Interviewer: The target is an Actinomycetes protein containing a methylated-DNA-[protein]-cysteine S-methyltransferase DNA binding domain. Its site is mostly helical, with many charged side chains.

The target sequence is: MTPEEYVEEVLTLVERIPAGRVMTYGAIADYLADRSGRASARLVGGIMARHGSGVPWHRVVGAGGRLPPGHEAEAATRLIGEGARLNGLKVDMKISSWYPSP

The starting antibody Fv is: VH: QVQLVQSGAEVKKPGASVKVSCKASGYTFTSKVMNWVRQAPGQGLEWMGNITPRYDTTNYNEKFKNRVTMTRDTSTSTVYMELSSLRSEDTAVYYCARLSKIYFDYWGQGTLVTVSS VL: DIVMTQSPDSLAVSLGERATINCKSSQSLSSSLGGYSILTWYQQKPGQPPKLLIYWASTRASGVPDRFSGSGSGTDFTLTISSLQAEDVAVYYCQNLDAFSVTFGGGTKVEIK

Modelled complex:
């Protein structure tokens, strides 16, 4: 899988996350690992930071439900409006996490 | 089958405002970010900002931040761009363009706005 | 903000000859993430809106003839038309999208010599 194809697969996966649900950067990397040969949460985080503005970027969170850096307030507003559960400044991952079925 | 159809040409005086519409069809309106780009006669493309129709949130180019307002009506699948305090340098064709991930895949036909005394 | 600089401003090329257009960014468009570059080329024919031509610096959009090719990385990018056709007369723009910001190059007008 070329780097360009990997970015497309990340963004396509993000478009599939239901309203009110989230995935972590690591979960996205894990989902794509077998097909891509990549497993880096940091790589996914960088893709989202630079290329995520055209997809539901607010549904992609850090470990433990940490909201997107520099966009925490907007992300929280969007997620709450979609039915996600937050505990303070973090998404409640037990309730709001999502992982695609094969 | 995706179409972006813009409102007709406008002639305005300096100091007035203009509101250009862009009606989307052929896709789920709230699934894509809409951008506005202008082109002065004989000049290049200039990005003005965008709107995320699902959330009614905007990002503006700093150059236009104090004069531009982008809005949408989800019931008519239409986005609007309003530019205030017009001056002759604002004479341009104004385009809406749909963002698909990282590129603009569909563009409206353009709306000529002429600002003259 | 990233500044995109195109050269030349205009270019006259004989039918069937190669046209070469350059785009330079003020900052690297390559990410620490990998060997890709976020650079898009648009074609704008007279009286028409721009049309997507190339994305990821080198990937042709659907329906784009293979005489169009893109190359480059980092700060320096090239659009090549290997054998210019009459319908290729247009202005070509490079574009970068970075985070929430979009920047276009100044454009290169291609004409028949």
């Amino acid at each position: 899988m070329t780097p360009e194809e990997y970015v497309e697969e990340v963004l396509t996966l993000v478009e599939r996350i239901p309203a009110g649900r989230v995935m972590t950067y690591g979960a996205i990397a894990d989902y794509l690992a077998d097909r891509s040969g990549r497993a880096s949460a940091r790589l996914v985080g960088g893709i989202m930071a630079r290329h995520g503005s055209g997809v539901p970027w607010h549904r992609v969170v850090g470990a433990g439900g940490r909201l997107p850096p520099g966009h925490e307030a907007e992300a929280a507003t969007r997620l709450i409006g979609e039915g996600a559960r937050l505990n303070g400044l973090k998404v409640d991952m037990k309730i709001s996490s999502w992982y695609p079925s094969p | 089958q995706v179409q972006l159809v813009q409102s007709g040409a406008e002639v305005k005086k300096p100091g007035a405002s203009v509101k250009v519409s862009c009606k989307a069809s052929g896709y789920t309106f709230t699934s894509k970010v809409m951008n506005w780009v202008r082109q002065a006669p004989g000049q290049g493309l200039e990005w003005m900002g965008n709107i995320t129709p699902r959330y009614d949130t905007t990002n503006y180019n700093e150059k236009f931040k104090n004069r531009v307002t982008m809005t949408r009506d989800t019931s008519t699948s239409t986005v609007y761009m309003e530019l205030s305090s017009l001056r002759s340098e604002d004479t341009a064709v104004y385009y809406c363009a749909r963002l698909s991930k990282i590129y603009f895949d569909y563009w409206g036909q353009g709306t000529l706005v002429t600002v003259s005394s | 903000d990233i500044v995109m600089t195109q050269s030349p401003d205009s270019l006259a090329v004989s039918l069937g000859e190669r046209a070469t257009i350059n785009c330079k960014s003020s900052q690297s468009l390559s990410s620490s993430l990998g060997g890709y570059s976020i650079l898009t080329w648009y074609q704008q024919k007279p009286g028409q809106p721009p049309k997507l031509l190339i994305y990821w610096a080198s990937t042709r959009a659907s329906g784009v003839p293979d005489r169009f090719s893109g190359s480059g990385s980092g700060t320096d990018f090239t659009l090549t038309i290997s054998s210019l056709q009459a319908e290729d007369v247009a202005v070509y723009y490079c574009q970068n999208l970075d985070a929430f910001s979009v920047t276009f190059g100044g454009g290169t007008k291609v004409e028949i010599k």

Designer: Every structure and binding outcome here is computed, not measured. H: and L: mark the antibody's heavy and light chains, each numbered sequentially, and unprefixed residues are the target's. Each mutant is built from and compared with the best design so far, the reference.

Interviewer: H:Tyr55 hydrogen-bonds to His58, Arg59 and Glu82, while H:Lys101 forms salt bridges with Glu8 and Glu15. Quick check on H:Y55D + H:K101Y: gain, loss, or wash?

Designer: A large predicted loss, with no reliable pose. Removing either the ring or the positive charge could be responsible.

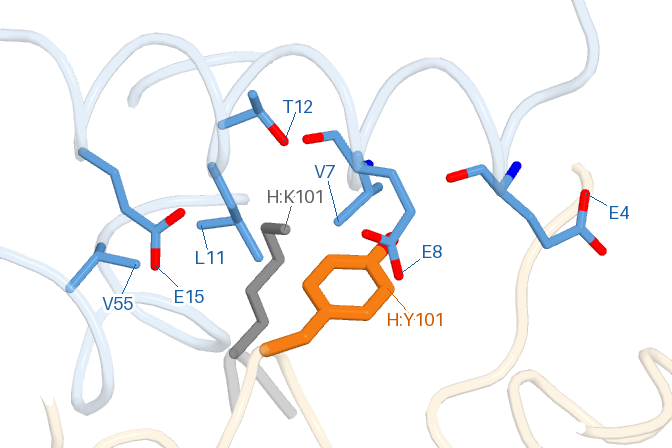
H:K101Y overlaid on the reference pose near Glu8 and Glu15, with the old side chain gray, the new orange and target residues blue. Throughout, dashed lines are the polar contacts of just the one model drawn; only those that persist from model to model count as bonds in the text.

Interviewer: H:Y55D alone removes the ring lying against His58, Arg78 and Glu82. Its binding consequence?

Designer: Decline, predicted to be steep. No dependable pose emerges. Aspartate probably cannot cover that patch, and Glu82 may repel it.

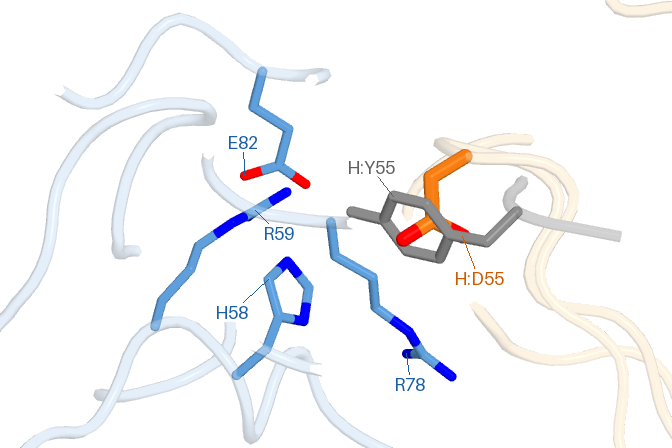
H:Y55D beside His58, Arg59, Arg78 and Glu82.

Interviewer: L:Leu97 grazes Arg50, His51 and Ser53, and L:Asp98 pairs with Arg50. Is L:L97Q + L:D98L enhancing, neutral, or detrimental?

Designer: Neutral, as modelled, so the reference stays. Both new residues only brush Arg50, suggesting that the salt bridge contributes little here.

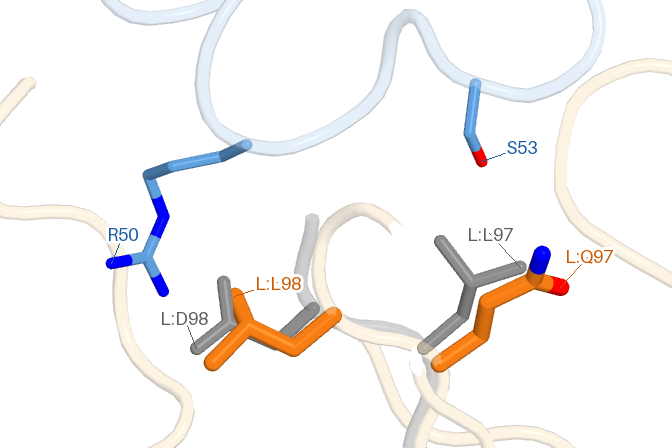
L:L97Q + L:D98L near Arg50 and Ser53.

Interviewer: H:K101R + L:D98S changes the lysine bridging Glu8 and Glu15 and the aspartate facing Arg50. Does the binder become less sticky?

Designer: Yes, much less in the prediction, with no trustworthy pose. Since the Arg50 bridge seems dispensable, I suspect arginine's bulkier tip, though it isn't tested alone.

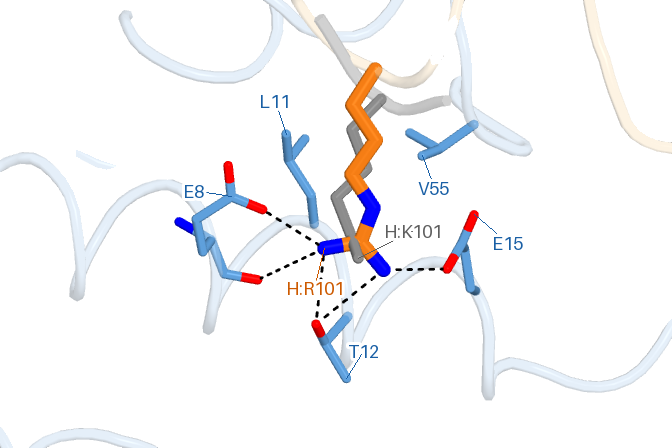
H:K101R among Glu8, Leu11, Thr12 and Glu15.

Interviewer: H:Ile102, in the third heavy loop, only skims Leu11 and His51. H:I102L: gain, loss, or wash?

Designer: A large computed loss, leaving the pose uncertain. Such faint contacts don't explain it, but isoleucine's branching may help shape the loop.

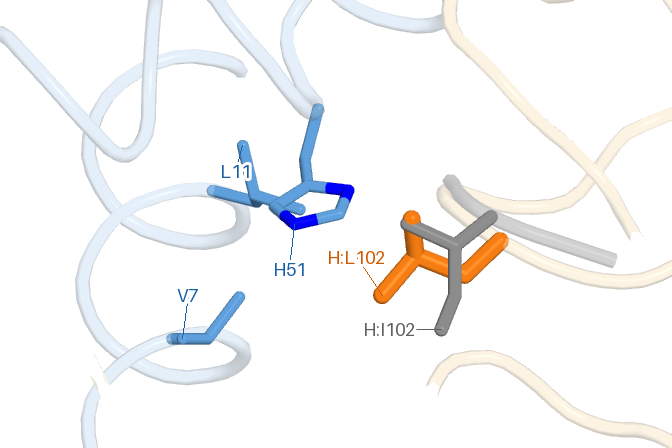
H:I102L near Val7, Leu11 and His51.

Interviewer: H:Thr52 grazes Arg78, and L:Ile38 rests on His51. A verdict on H:T52N + L:I38T?

Designer: Decline, and a severe one is predicted. Without a credible pose or separate mutants, I can't assign the cause.

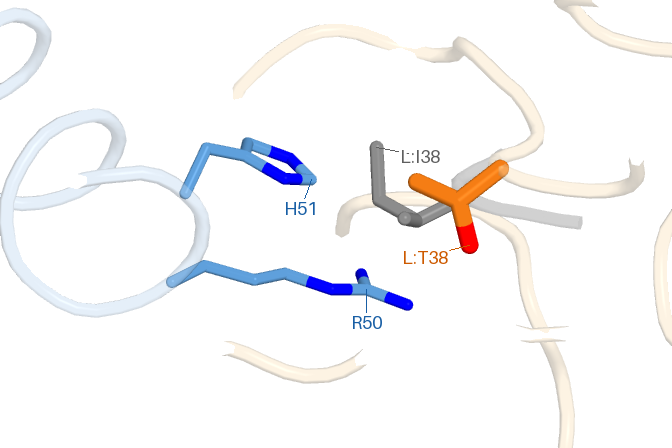
L:I38T beside Arg50 and His51.

Interviewer: L:Ala99 hydrogen-bonds through its backbone to Ser53 and the backbone of Arg50. How would you classify L:A99D?

Designer: Strongly detrimental to predicted affinity, with no settled pose. Where backbones approach so closely, a larger, charged side chain probably lacks room.

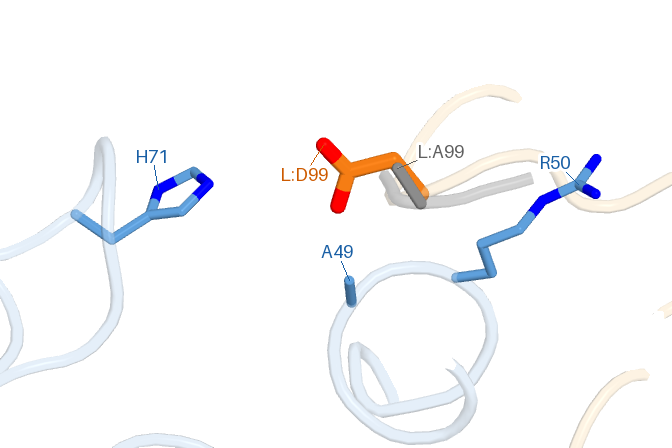
L:A99D overlaid on the reference pose near Ala49, Arg50 and His71.

Interviewer: H:Tyr55 has its hydrogen bonds to His58, Arg59 and Glu82, while L:Gly34 has no lasting contact. Is H:Y55F + L:G34K less sticky?

Designer: No, it is predicted to be far stickier and becomes the reference. Phenylalanine gives up those bonds but still lies against His58, Arg78 and Glu82, so the ring seems to matter more than the hydroxyl. L:Lys34 brushes Pro3, and L:Ser30 gains a backbone hydrogen bond to Arg50. Either replacement could drive the gain.

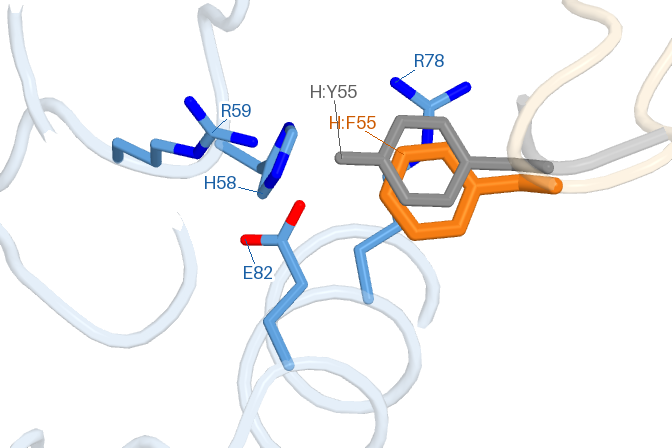
H:Y55F beside His58, Arg59, Arg78 and Glu82.

Interviewer: H:Lys101 lies along Leu11 and Thr12, bridging Glu8 and Glu15. H:K101H: gain, loss, or wash?

Designer: A heavy predicted loss, without a reliable pose. Histidine is shorter and mostly uncharged. Together with the tyrosine and arginine mutants, this suggests a need for lysine's slender reach and charge.

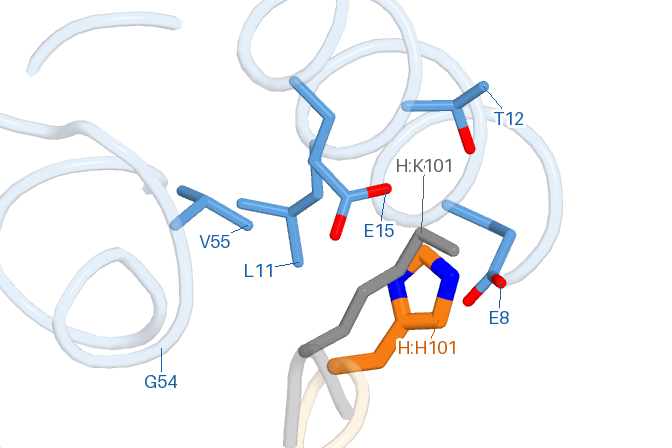
H:K101H overlaid on the reference pose near Glu8, Leu11, Thr12 and Glu15.

Interviewer: L:Ile38 leans on His51, and L:Thr59 has no steady partner. Sum up L:I38A + L:T59K.

Designer: Improvement, by prediction, and both carry forward. L:Ala38 scarcely reaches His51, L:Lys59 settles against Glu4, and H:Lys101 regains a hydrogen bond to Thr12. Positive charge may suit this acidic helix, though neither replacement is isolated.

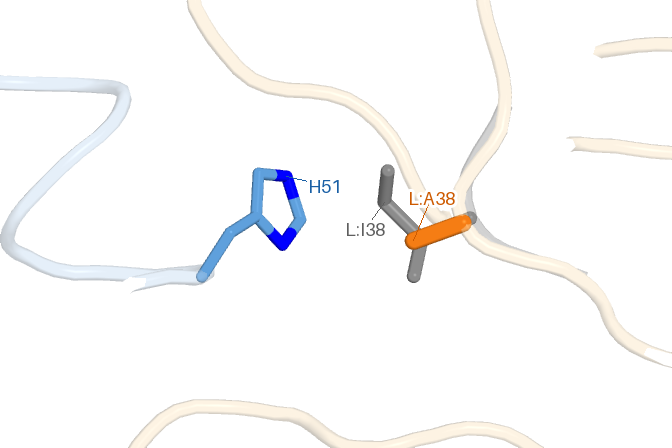
L:I38A beside His51.

Interviewer: H:Thr57 hydrogen-bonds to Arg78, and L:Asp98 still pairs with Arg50. Is H:T57V + L:D98P enhancing, neutral, or detrimental?

Designer: Highly detrimental, as computed. Both interactions fade to glancing contacts, and L:Ser28 loses its backbone bond to Arg50. Valine lacks threonine's hydroxyl, and proline may distort the third light loop.

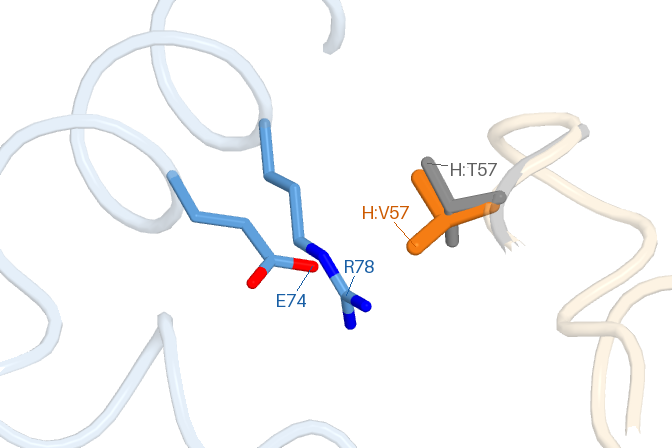
H:T57V near Glu74 and Arg78.

Interviewer: H:Arg54 forms a salt bridge with Glu82 near the like-charged Arg59, and L:Gly35 skims Pro3 and Glu4. Is H:R54K + L:G35P less sticky?

Designer: Yes, it is expected to be. Lysine keeps the bridge and proline meets Pro3, but L:Leu33 loses Pro3 and Arg38. Proline may reshape the first light loop, outweighing a new bridge from L:Lys59 to Glu5.

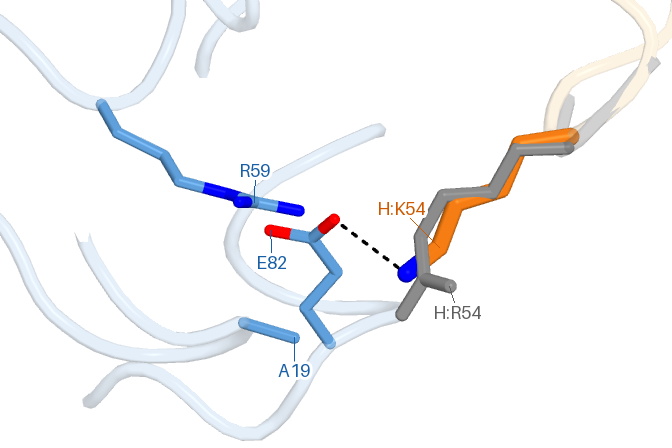
H:R54K near Ala19, Arg59 and Glu82.

Interviewer: L:Ala99 holds Arg50 and Ser53 through its backbone. Quick check on L:A99G: gain, loss, or wash?

Designer: A predicted gain, making this the reference. The same bonds persist, so contacts don't explain it. Glycine may ease a tight backbone fit, consistent with aspartate's poor showing.

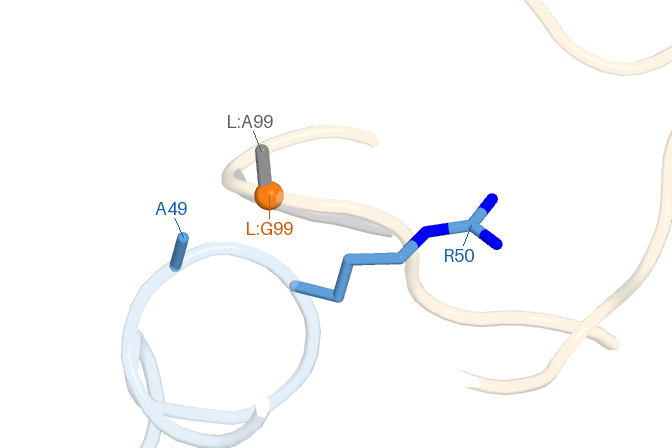
L:A99G beside Ala49 and Arg50.

Interviewer: H:Phe55 covers His58, Arg78 and Glu82, while L:Tyr36 sits against Pro3, Glu4 and Val7 and hydrogen-bonds to His51. A verdict on H:F55L + L:Y36I?

Designer: Decline, a large one in the prediction. H:Leu55 loses His58, and L:Ile36 loses His51. These smaller side chains apparently can't reach the histidines as the rings do.

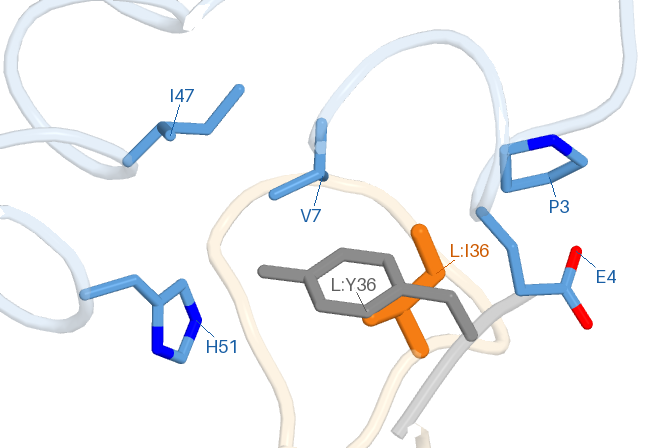
L:Y36I among Pro3, Glu4, Val7 and His51.

Interviewer: H:Ile102 now rests on His51, which L:Ala38 only grazes. How do you classify H:I102V + L:A38S?

Designer: Strongly detrimental to modelled affinity. Both contacts survive, so they explain little. L:Ser31 loses Gly46 and Ile47, perhaps reflecting a loop shift that new contacts elsewhere don't offset.

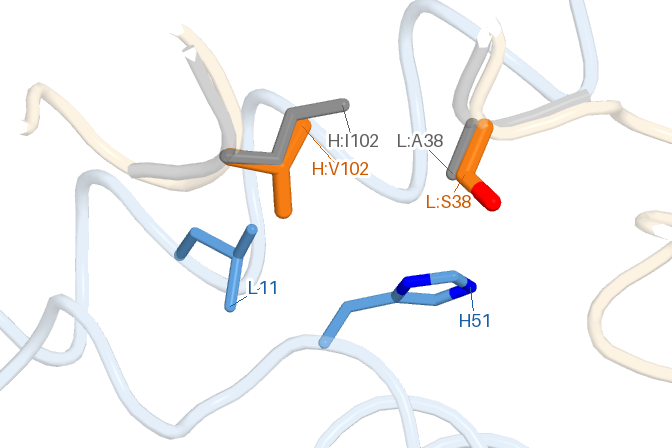
H:I102V + L:A38S near Leu11 and His51.

Interviewer: H:F55L + L:S58T changes the ring on His58, Arg78 and Glu82, plus a serine brushing Glu4. Does the binder become less sticky?

Designer: Yes, predicted binding weakens. Threonine still just brushes Glu4, whereas leucine again misses His58 and H:Arg54 loses its packing against Glu82. The missing ring is the likelier cause.

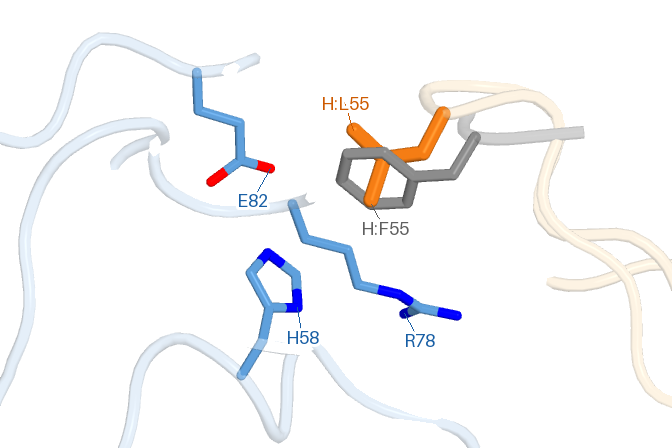
H:F55L beside His58, Arg78 and Glu82.

Interviewer: L:Tyr36 spans Pro3, Glu4, Val7 and His51. L:Y36L alone: gain, loss, or wash?

Designer: A computed loss. Leucine keeps the other partners but neither touches nor hydrogen-bonds to His51. L:Ser31 trades Gly46 and Ile47 for that histidine, apparently an inadequate substitute.

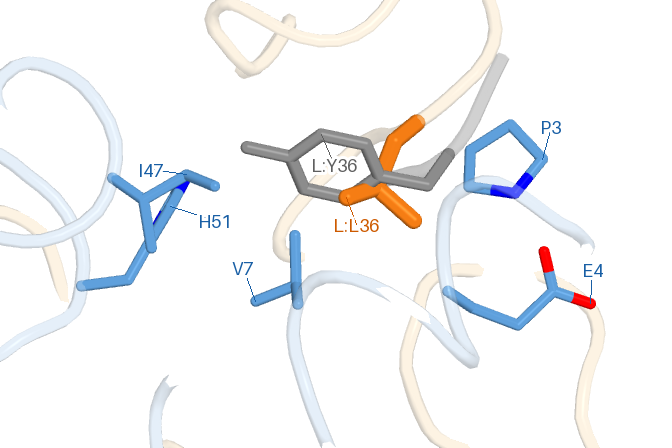
L:Y36L among Pro3, Glu4, Val7, Ile47 and His51.

Interviewer: Which design is best overall?

Designer: The one carrying H:Y55F + L:G34K + L:I38A + L:T59K + L:A99G. It is predicted to bind far better than the start, with a confidently modelled interface.

Its sequence is: VH: QVQLVQSGAEVKKPGASVKVSCKASGYTFTSKVMNWVRQAPGQGLEWMGNITPRFDTTNYNEKFKNRVTMTRDTSTSTVYMELSSLRSEDTAVYYCARLSKIYFDYWGQGTLVTVSS VL: DIVMTQSPDSLAVSLGERATINCKSSQSLSSSLKGYSALTWYQQKPGQPPKLLIYWASKRASGVPDRFSGSGSGTDFTLTISSLQAEDVAVYYCQNLDGFSVTFGGGTKVEIK

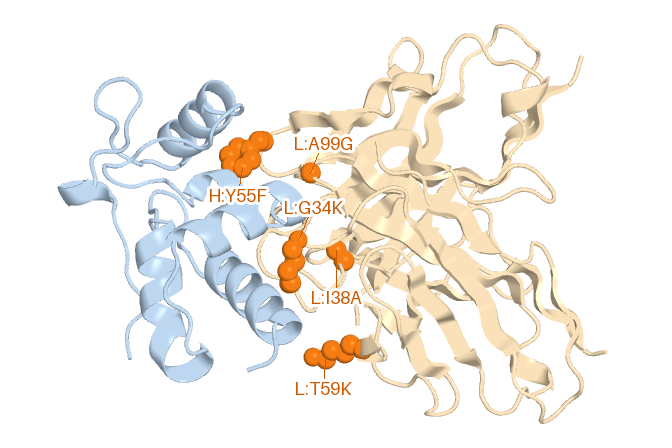
The final complex, target pale blue and binder pale orange, with side chains that differ from the start as orange spheres.

Interviewer: What does this target want from a binder?

Designer: The predictions favor H:Lys101 between Glu8 and Glu15, and aromatic rings beside the histidines: H:Phe55 at His58 and L:Tyr36 at His51. They also favor isoleucine's particular shape at H:102 and tiny L:Gly99 against the Arg50 backbone. H:Lys32 on Glu15, L:Trp56 on the acidic helix and L:Phe100 on Trp57 and His71 support the modelled interface but go untested. The case for L:Lys34, L:Ala38, L:Lys59 and keeping H:Thr57 rests only on paired replacements.

The predictions argue against trading those rings for aliphatic side chains, putting aspartate at H:55 or L:99, or assuming that a conservative swap at H:101 or H:102 is harmless.